# Mutating an antibody Fv against a Tsi6 domain-containing protein

The target is a Tsi6 domain-containing protein: MIDRSEALASARHALDMLADRLARSPDYGVHIHAGEQLSRMIAELGYRCLPLAADRGWVDIGLMAARELESSDAEFANALMQADFDFKHVE

The starting Fv, with heavy and light chains each numbered sequentially: VH: QVQLVQSGAEVKKPGASVKVSCKAFGYDFTDNLMHWVRQAPGQGLEWVGWIYPSSGATRYAQKFQGRVTMTRDTSISTAYMELSRLRSDDTAVYYCARHPDLFLNVGFAYWGQGTMVTVSS VL: DIQMTQSPSSVSASVGDRVTIACQASQSIGDNLNWYQQRPGKAPQLLIYKASNLQSGVPSRFSGSGSGTDFTLTINSLQPEDFATYYCQQNSIASSTFGGGTKLEIK

A model of the two together, with the target as the first chain:
């Protein structure tokens, strides 16, 4: 069972790791995409009512991480996959 | 209420350093960017850089690279900007400004009151 | 770096007038353009974000338009409190750049 604090913690952890990457390479599309989704996920986790599980399909940073980052940046890829999973399973 | 409260006015001699503080109230200090922007008397706004307080990551405008250091103390929700090797043309009001979320371009809705830094012989 | 050119540098107008201020980016910035008002002795205040979105609490007489490189701020039916300096801003994670400002003065 994933609660809001767990989903928020994993999303914020991924965002922390992303901030260092954006400071060095602010124009890399994979980092930009991850930032956009993490920011929206964090915002929606702060709403009074959580989004319905059926309305969370827009999150694809877990798939992107597996495709683009797992071999080159495994630690960040794992953080993104965890954030994706937790957001989709928060109750 | 979101509020940013800055340290008081400073008078410095050329060659010295200045460190301005910005204490944040009313929001999660750690997951919002903090920008620093300066304004010389009678002049426009000039961006200095940003810090992400959660990780400490920073990015500086090219003009200030090598002279500016941005830091924070998350235990007291305070951001700092230090400018070294001061020159007379560094005389300005220095503002901190909150940027929510790394990637939401929603502008800077909340600003500190400004800190006047005067550099004179 | 992206340069922001703002025009005019000053404008004189009367209460009730319609005023348009222009901002041009040196390269396309999509809709990543914000507008600020600054009264003397005060910090800037956000008016418009993402080219056309009105910040909460800002009167509806303010509007923004444009995309790419050319942007405008329009003030309809000018009020006494609108005499101030206006700045455009491009903002990205890489850097932020302000226009030179437009001082709006009473005629």
């Amino acid at each position: 069972m994933i609660d809001r604090s767990e989903a928020l913690a994993s999303a914020r952890h991924a965002l922390d790791m992303l901030a260092d990457r954006l400071a060095r390479s602010p124009d890399y599309g994979v980092h930009i995409h991850a930032g956009e989704q993490l920011s929206r996920m964090i915002a929606e986790l702060g709403y009074r009512c959580l989004p319905l599980a059926a309305d969370r399909g827009w999150v694809d940073i877990g798939l992107m991480a597996a495709r683009e980052l797992e071999s080159s940046d495994a630690e960040f890829a794992n953080a993104l996959m965890q954030a994706d999973f937790d957001f989709k399973h928060v109750e | 209420q979101v509020q940013l409260v800055q340290s008081g006015a400073e008078v410095k001699k050329p060659g010295a350093s200045v460190k301005v503080s910005c204490k944040a109230f009313g929001y999660d200090f750690t997951d919002n960017l903090m920008h620093w922007v300066r304004q010389a008397p009678g002049q426009g706004l000039e961006w200095v850089g940003w810090i992400y307080p959660s990780s400490g990551a920073t990015r500086y405008a090219q003009k200030f690279q090598g002279r500016v250091t941005m830091t924070r103390d998350t235990s007291i929700s305070t951001a700092y900007m230090e400018l070294s090797r001061l020159r007379s043309d560094d005389t300005a009001v220095y503002y901190c400004a909150r940027h929510p979320d790394l990637f939401l371009n929603v502008g800077f809705a909340y600003w500190g009151q400004g800190t006047m830094v005067t550099v004179s012989s | 770096d992206i340069q922001m050119t703002q025009s005019p540098s000053s404008v004189s107008a009367s209460v009730g007038d319609r005023v348009t201020i222009a901002c041009q980016a040196s390269q396309s910035i999509g809709d990543n353009l914000n507008w600020y008002q600054q009264r003397p002795g005060k910090a800037p205040q956000l008016l418009i974000y993402k080219a056309s979105n009105l910040q909460s609490g800002v009167p509806s007489r303010f509007s923004g338009s444009g995309s790419g490189t050319d942007f405008t701020l329009t003030i309809n039916s000018l009020q006494p409190e609108d005499f101030a300096t206006y700045y455009c801003q491009q903002n990205s994670i890489a850097s932020s750049t302000f226009g030179g400002g437009t001082k709006l003065e009473i005629k």

All structures and binding outcomes here are computational predictions, and none is an experimental measurement.

## Design 1: heavy F103P

Heavy Phe103, in CDR-H3, rests against target Leu22 and Gly35, and this mutation makes it a proline. With F103P, predicted binding suffers badly. The model cannot place the variant reliably, so there are no new contacts to read. Glycine leaves room on a helix for a flat ring, and proline probably fails to fill that space while also constraining the loop. The starting Fv remains the working design.

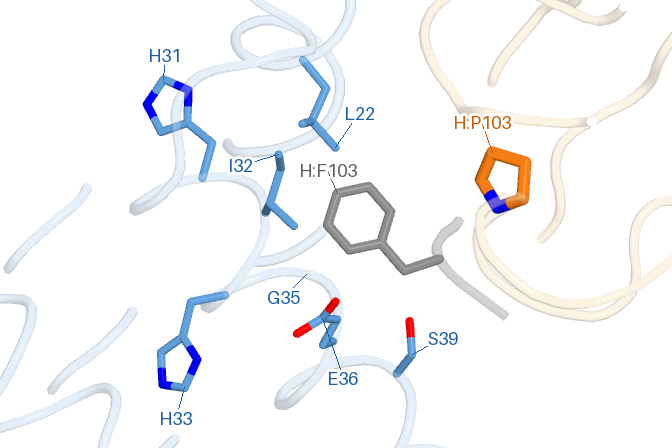
Heavy F103P overlaid on the earlier pose, with the old side chain gray, the new one orange, and target residues including Leu22 and Gly35 blue. Here and below, any dashes link polar atoms that lie close in one sampled model; the text goes by what most predictions agree on, which may be fewer bonds.

## Design 2: heavy F103Y

Heavy F103Y keeps the ring that meets target Leu22 and Gly35 and adds a hydroxyl. Set against the working design, this variant is a much weaker predicted binder. No dependable pose emerges, but aromatic character alone is evidently insufficient. The ring tip may sit where a hydroxyl finds neither room nor a hydrogen-bond partner.

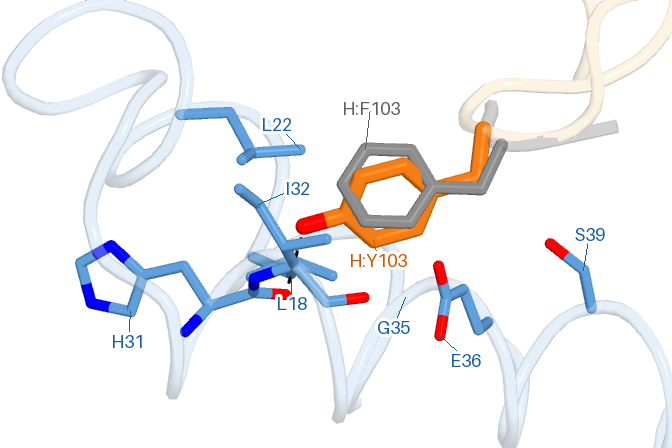
Heavy F103Y among target Leu18, Leu22, Ile32 and Gly35.

## Design 3: heavy N32F, Y52L and F103P

Each heavy CDR takes a mutation. Asn32 has no consistent target contact, Tyr52 lies on target Leu15 and Ala19, and Phe103 meets target Leu22 and Gly35. Following N32F, Y52L and F103P, the modelled complex shows severely impaired binding, and its geometry is uncertain. F103P was very damaging alone and could account for this, so we learn little about its companions.

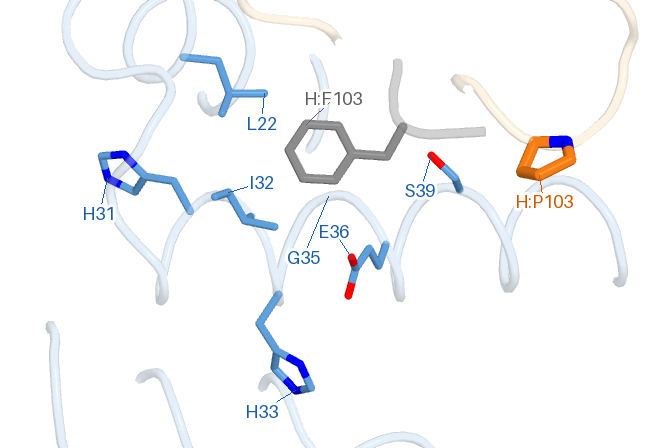
Heavy F103P superimposed on the earlier pose, near target Leu22, Ile32 and Gly35.

## Design 4: light A94F

Light Ala94, in CDR-L3, sits against Pro26 in a target loop, and A94F adds a phenyl ring to its methyl group. Compared with the working design, the variant's predicted binding is judged far worse. Without a trustworthy pose I can only infer the cause, but the space beside target Pro26 may be too tight for a large side chain.

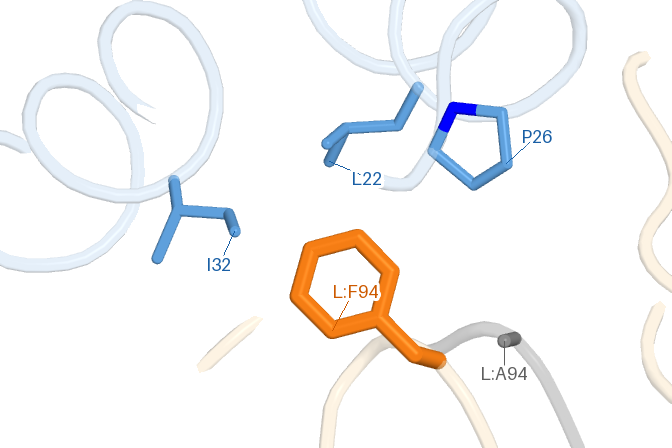
Light A94F beside target Leu22, Pro26 and Ile32.

## Design 5: heavy D28S, T58N and R59N

Heavy Asp28 forms a salt bridge with target Arg12, and heavy Thr58 grazes target Ala23. Heavy Arg59 hydrogen-bonds to that alanine's backbone and leans on target Pro26. In silico, affinity declines sharply with D28S, T58N and R59N, and the Fv has no well-defined placement. Serine gives up a charge, and asparagine lacks arginine's reach. Either loss could matter, but the effects cannot be separated.

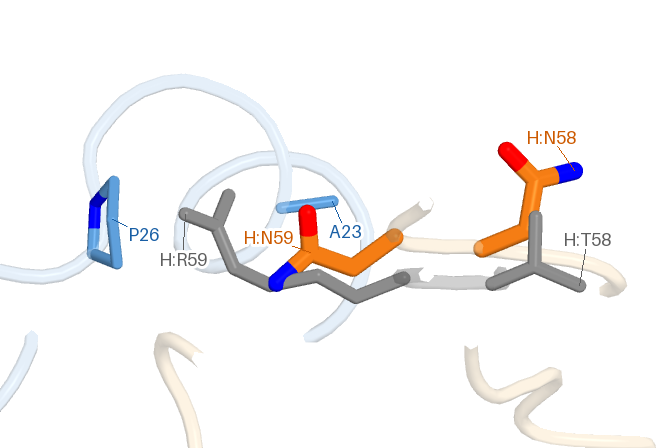
Heavy R59N and T58N near target Ala23 and Pro26.

## Design 6: heavy S55L

Heavy Ser55, in CDR-H2, lies against target Asp16. For S55L, the computation gives much weaker binding, with no reliable arrangement of the complex. A small polar side chain is a comfortable neighbour for a carboxylate, whereas leucine probably crowds it and screens it from water.

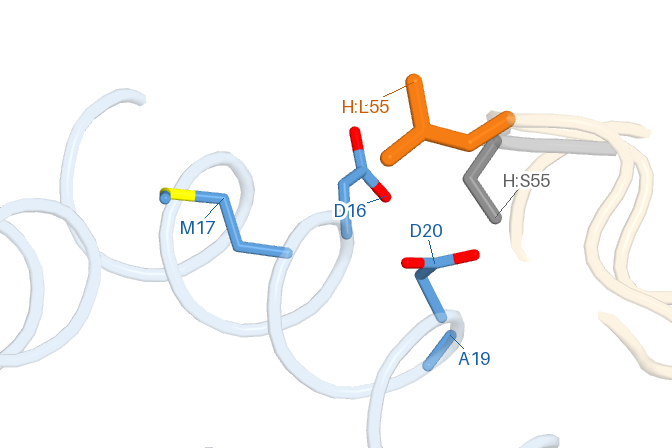
Heavy S55L with target Asp16, Met17, Ala19 and Asp20.

## Design 7: heavy S54Y

Next door, heavy Ser54 hydrogen-bonds to the same target Asp16. With S54Y, predicted binding suffers heavily, and the model settles on no convincing pose. Tyrosine retains a hydroxyl but carries it much farther from the backbone, so it likely adds bulk without reproducing the short-range bond.

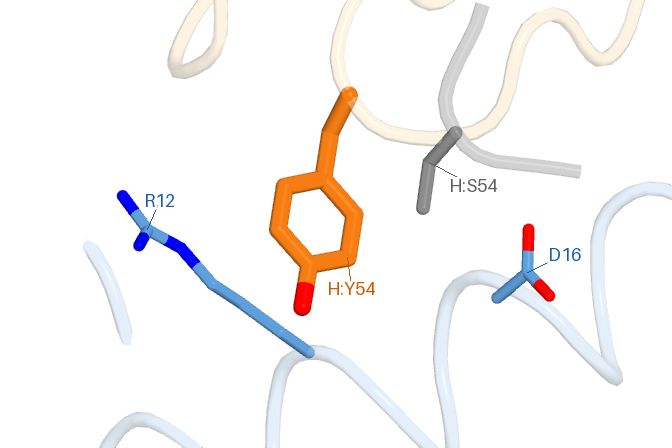
Heavy S54Y near target Arg12 and Asp16.

## Design 8: heavy T58A

Heavy Thr58, in CDR-H2, only brushes target Ala23, and T58A trims it to a methyl group. Set against the working design, this variant is predicted to be a stronger binder. The alanine makes the same marginal contact, so the contacts do not explain the gain. Perhaps losing the branched side chain helps its neighbours, heavy Ala57 and Arg59, settle on the target. T58A is carried forward into the working design.

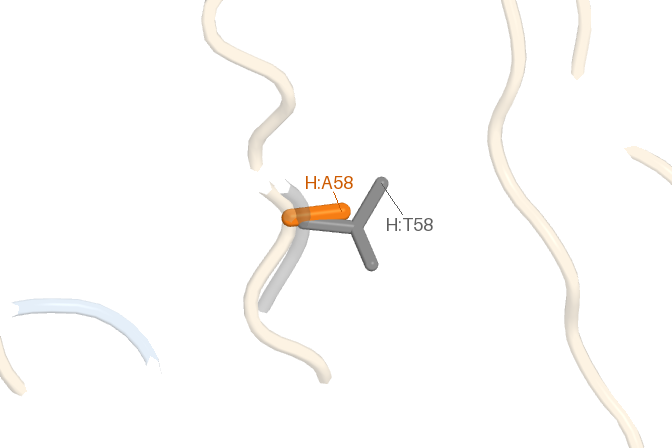
Heavy T58A, with no target residue close enough to draw.

## Design 9: heavy S54H and D101K, light A94I

In the working design, heavy Ser54 hydrogen-bonds to target Asp16, heavy Asp101 in CDR-H3 hydrogen-bonds to target Ser39, and light Ala94 touches target Pro26. Following S54H, D101K and A94I, the complex shows greatly impaired predicted binding and cannot be modelled with confidence. Two small residues that already resisted enlargement grow again, and a hydrogen-bonding acid becomes a base. Any of these could be responsible.

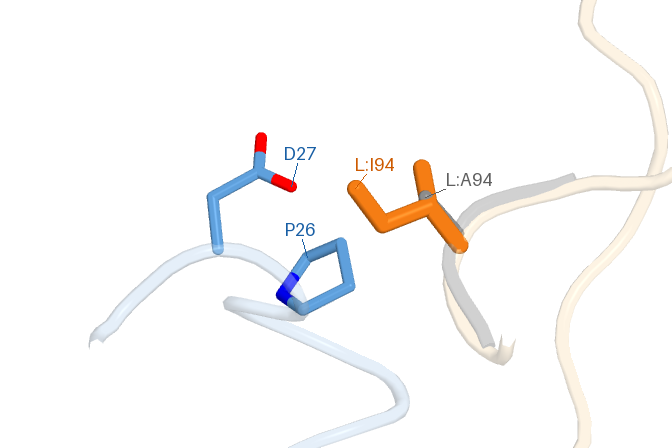
Light A94I overlaid on the earlier pose, next to target Pro26 and Asp27.

## Design 10: heavy D31L and L102P, light A94T

Heavy Asp31 lies against target Arg12 and forms a salt bridge with it. Heavy Leu102 contacts target Leu15, and light Ala94 contacts target Pro26. When the variant carrying D31L, L102P and A94T is compared with the working design, its computed binding is judged far worse.

Heavy Leu31 still touches target Arg12 but cannot pair with its charge, heavy Pro102 only skims target Ser39, and light Thr94 stays on target Pro26. Elsewhere, heavy Asp28 picks up a salt bridge to target Arg12, and heavy Phe103 trades target Glu36 for Leu15. These adjustments probably cannot replace the lost charge and leucine packing, though no mutation is isolated here.

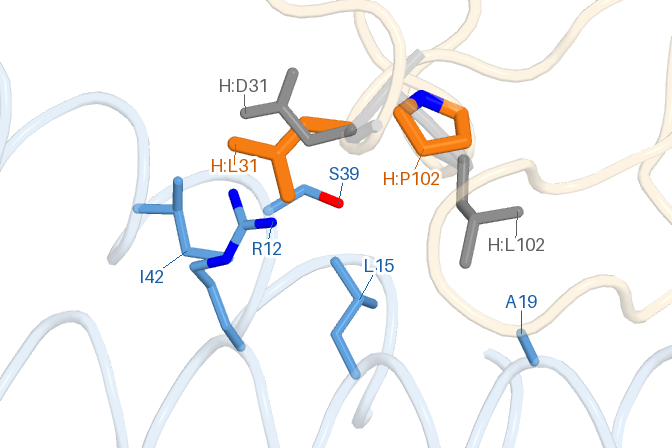
Heavy D31L and L102P with target Arg12, Leu15, Ser39 and Ile42.

## Design 11: heavy Y52V

Heavy Tyr52 covers Leu15 and Ala19, a turn apart on a target helix. In silico, the Y52V variant's affinity falls far below that of the working design, and its pose is unresolved. Valine is hydrophobic, but it is probably too short to span the patch that the ring covers.

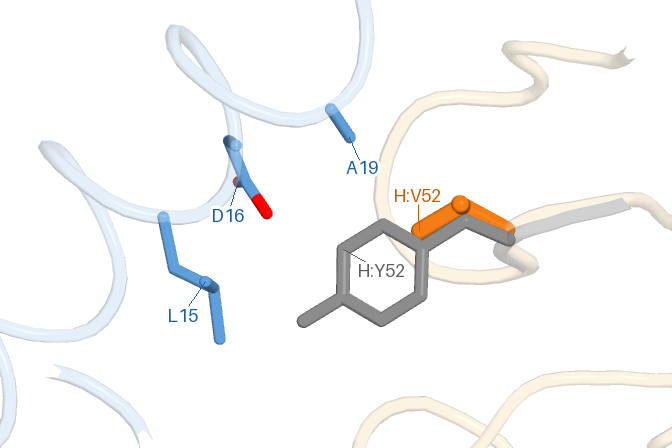
Heavy Y52V superimposed on the earlier pose, facing target Leu15, Asp16 and Ala19.

## Design 12: heavy M34I

Heavy Met34, in CDR-H1, makes no persistent contact with the target. For M34I, the computation gives tighter binding. Isoleucine makes no persistent contact either, so the effect appears indirect. This position usually points into the antibody domain, where a less flexible side chain might steady the loop. M34I joins T58A in the working design.

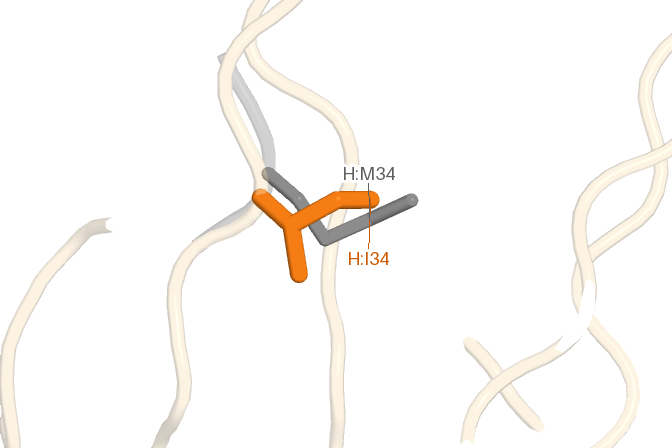
Heavy M34I, with no target residue within drawing range.

## Design 13: heavy N32F

Heavy Asn32, also in CDR-H1, has no regular partner on the target, and N32F now appears alone. With this mutation, predicted binding suffers. The phenylalanine finds no regular partner either, and the contacts offer no explanation. A large hydrophobic group with nothing on the target to cover may simply be a liability in this setting.

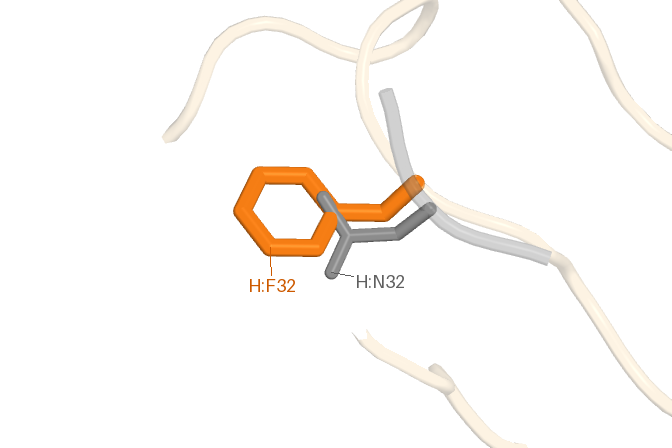
Heavy N32F, with no target residue near enough to show.

## Design 14: heavy F103P

F103P returns on a background where heavy Phe103 contacts target Leu22, Ile32, Gly35 and Glu36. Set against the working design, the variant is expected to be a far weaker binder, and it has no credible docking position. T58A and M34I apparently do nothing to relieve the dependence on this phenylalanine.

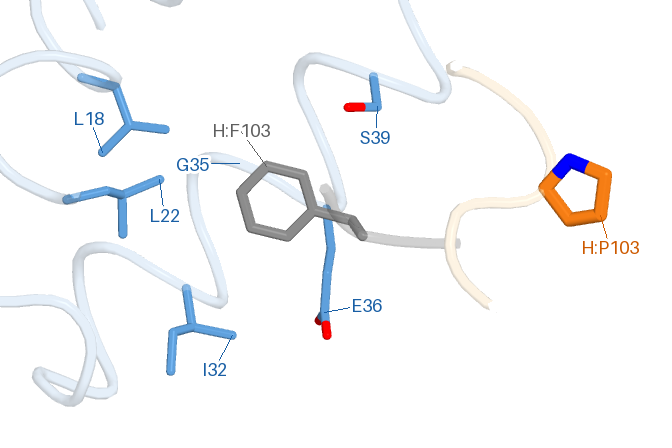
Heavy F103P laid over the earlier pose, among target Leu22, Ile32, Gly35 and Glu36.

## Design 15: heavy S55Y, R59I and D101T

Heavy Ser55 abuts target Asp16, and heavy Asp101 hydrogen-bonds to target Ser39. Heavy Arg59 lies along target Ala23 and Pro26, bonding to the alanine's backbone. Following S55Y, R59I and D101T, the modelled complex shows drastically impaired binding and no secure pose. Bulk at heavy position 55 echoes design 6, and an isoleucine side chain cannot donate arginine's hydrogen bond. Both are plausible causes, but each mutation's share is unknown.

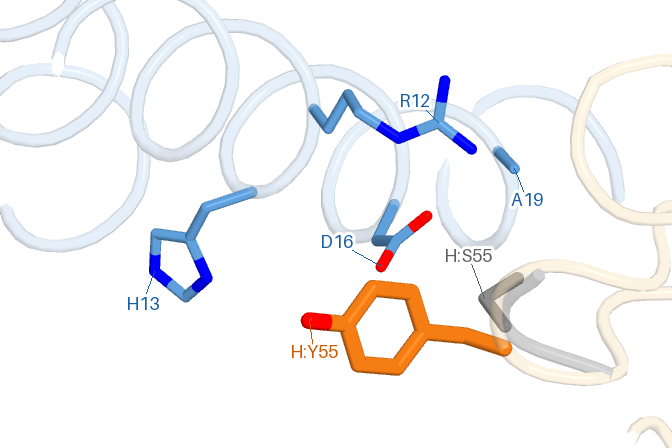
Heavy S55Y overlaid on the earlier pose, near target Arg12, His13, Asp16 and Ala19.

## Design 16: heavy D28I, N32F and N105G

In the working design, heavy Asp28 only grazes target Arg12, while heavy Asn32 and Asn105, the latter in CDR-H3, have no lasting contacts. In silico, affinity improves with D28I, N32F and N105G, and all three are carried forward.

Heavy Ile28 and Phe32 both press against target Tyr47, and heavy Asp31 gains a hydrogen bond to it. Heavy Gly105 has no steady partner, but its loop's contacts change. Heavy Leu102 gains target Ile42 and Ala43, heavy Asp101 loses its bond to target Ser39, and heavy Phe103 leaves target Ile32 and Gly35.

Tyrosine offers a ring for hydrophobic packing and a hydroxyl for a polar partner, which probably suits the altered CDR-H1. Since N32F alone was unfavourable, its value seems to depend on one or both companions, and the credit belongs to the combination.

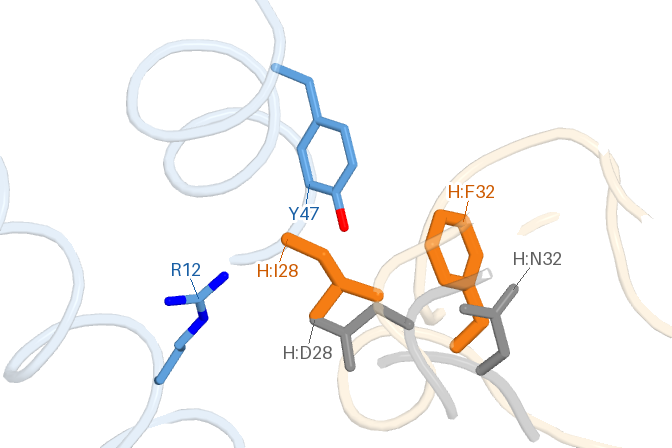
Heavy D28I and N32F with target Arg12 and Tyr47.

## Design 17: heavy F103P

Heavy Phe103 now rests on target Leu15, Ala19 and Leu22, and is again replaced by proline. In silico, the F103P variant's affinity drops steeply relative to the working design. The pose shifts, bringing heavy Pro103 onto target Tyr47. Heavy Ile28 and Asp31 lose their packing and hydrogen bond, respectively, with that tyrosine, and heavy Leu102 loses target Ile42. This suggests that the phenylalanine helps hold the whole interface in register, and it stays.

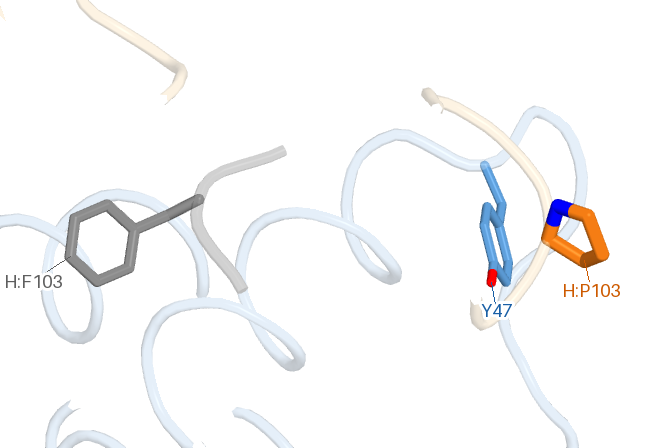
Heavy F103P beside target Tyr47, with the previous binder laid onto the new pose.

## The resulting Fv and what the target wants

Design 16 is the best overall, carrying heavy D28I, N32F, M34I, T58A and N105G. It is predicted to bind far better than the starting Fv, and its interface is modelled with confidence.

Its sequence is: VH: QVQLVQSGAEVKKPGASVKVSCKAFGYIFTDFLIHWVRQAPGQGLEWVGWIYPSSGAARYAQKFQGRVTMTRDTSISTAYMELSRLRSDDTAVYYCARHPDLFLGVGFAYWGQGTMVTVSS VL: DIQMTQSPSSVSASVGDRVTIACQASQSIGDNLNWYQQRPGKAPQLLIYKASNLQSGVPSRFSGSGSGTDFTLTINSLQPEDFATYYCQQNSIASSTFGGGTKLEIK

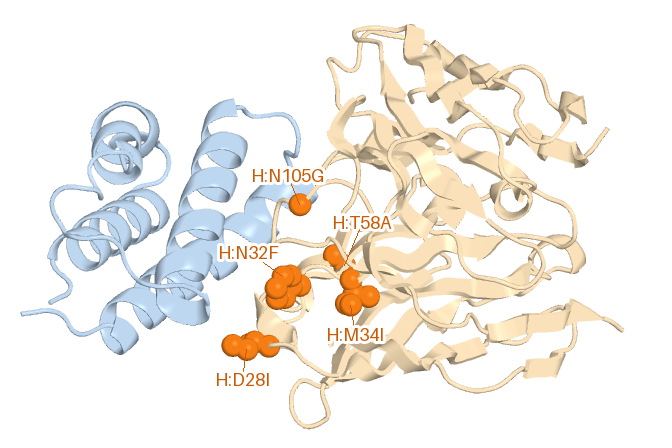
The final complex, with the target pale blue, the binder pale orange, and side chains that differ from the start as orange spheres.

The predictions favor a hydrophobic centre over target Leu15, Ala19 and Leu22, supplied by phenylalanine at heavy 103 and tyrosine at heavy 52. Heavy Trp50 extends it to target Ala23, while heavy Leu102 and Leu104 cover the helical surface from target Gly35 to Tyr47. That tyrosine is also met by heavy Ile28 and Phe32, favored as a set with Gly105.

Around this centre, the predictions favor matched polar groups: aspartate at heavy 31 for target Arg12 and Tyr47, small serines at heavy 54 and 55 beside target Asp16, and arginine at heavy 59 reaching the backbone of target Ala23. The case for the aspartate and arginine rests on contacts and combined mutations only. Light Ile93 and a small residue at light 94 suit target Pro26. Heavy Ile34 and Ala58 each help despite making little or no contact.

The changes to avoid, on these predictions, are proline or tyrosine at heavy 103, a short aliphatic residue at heavy 52, bulk at heavy 54, heavy 55 or light 94, and phenylalanine introduced by itself at heavy 32.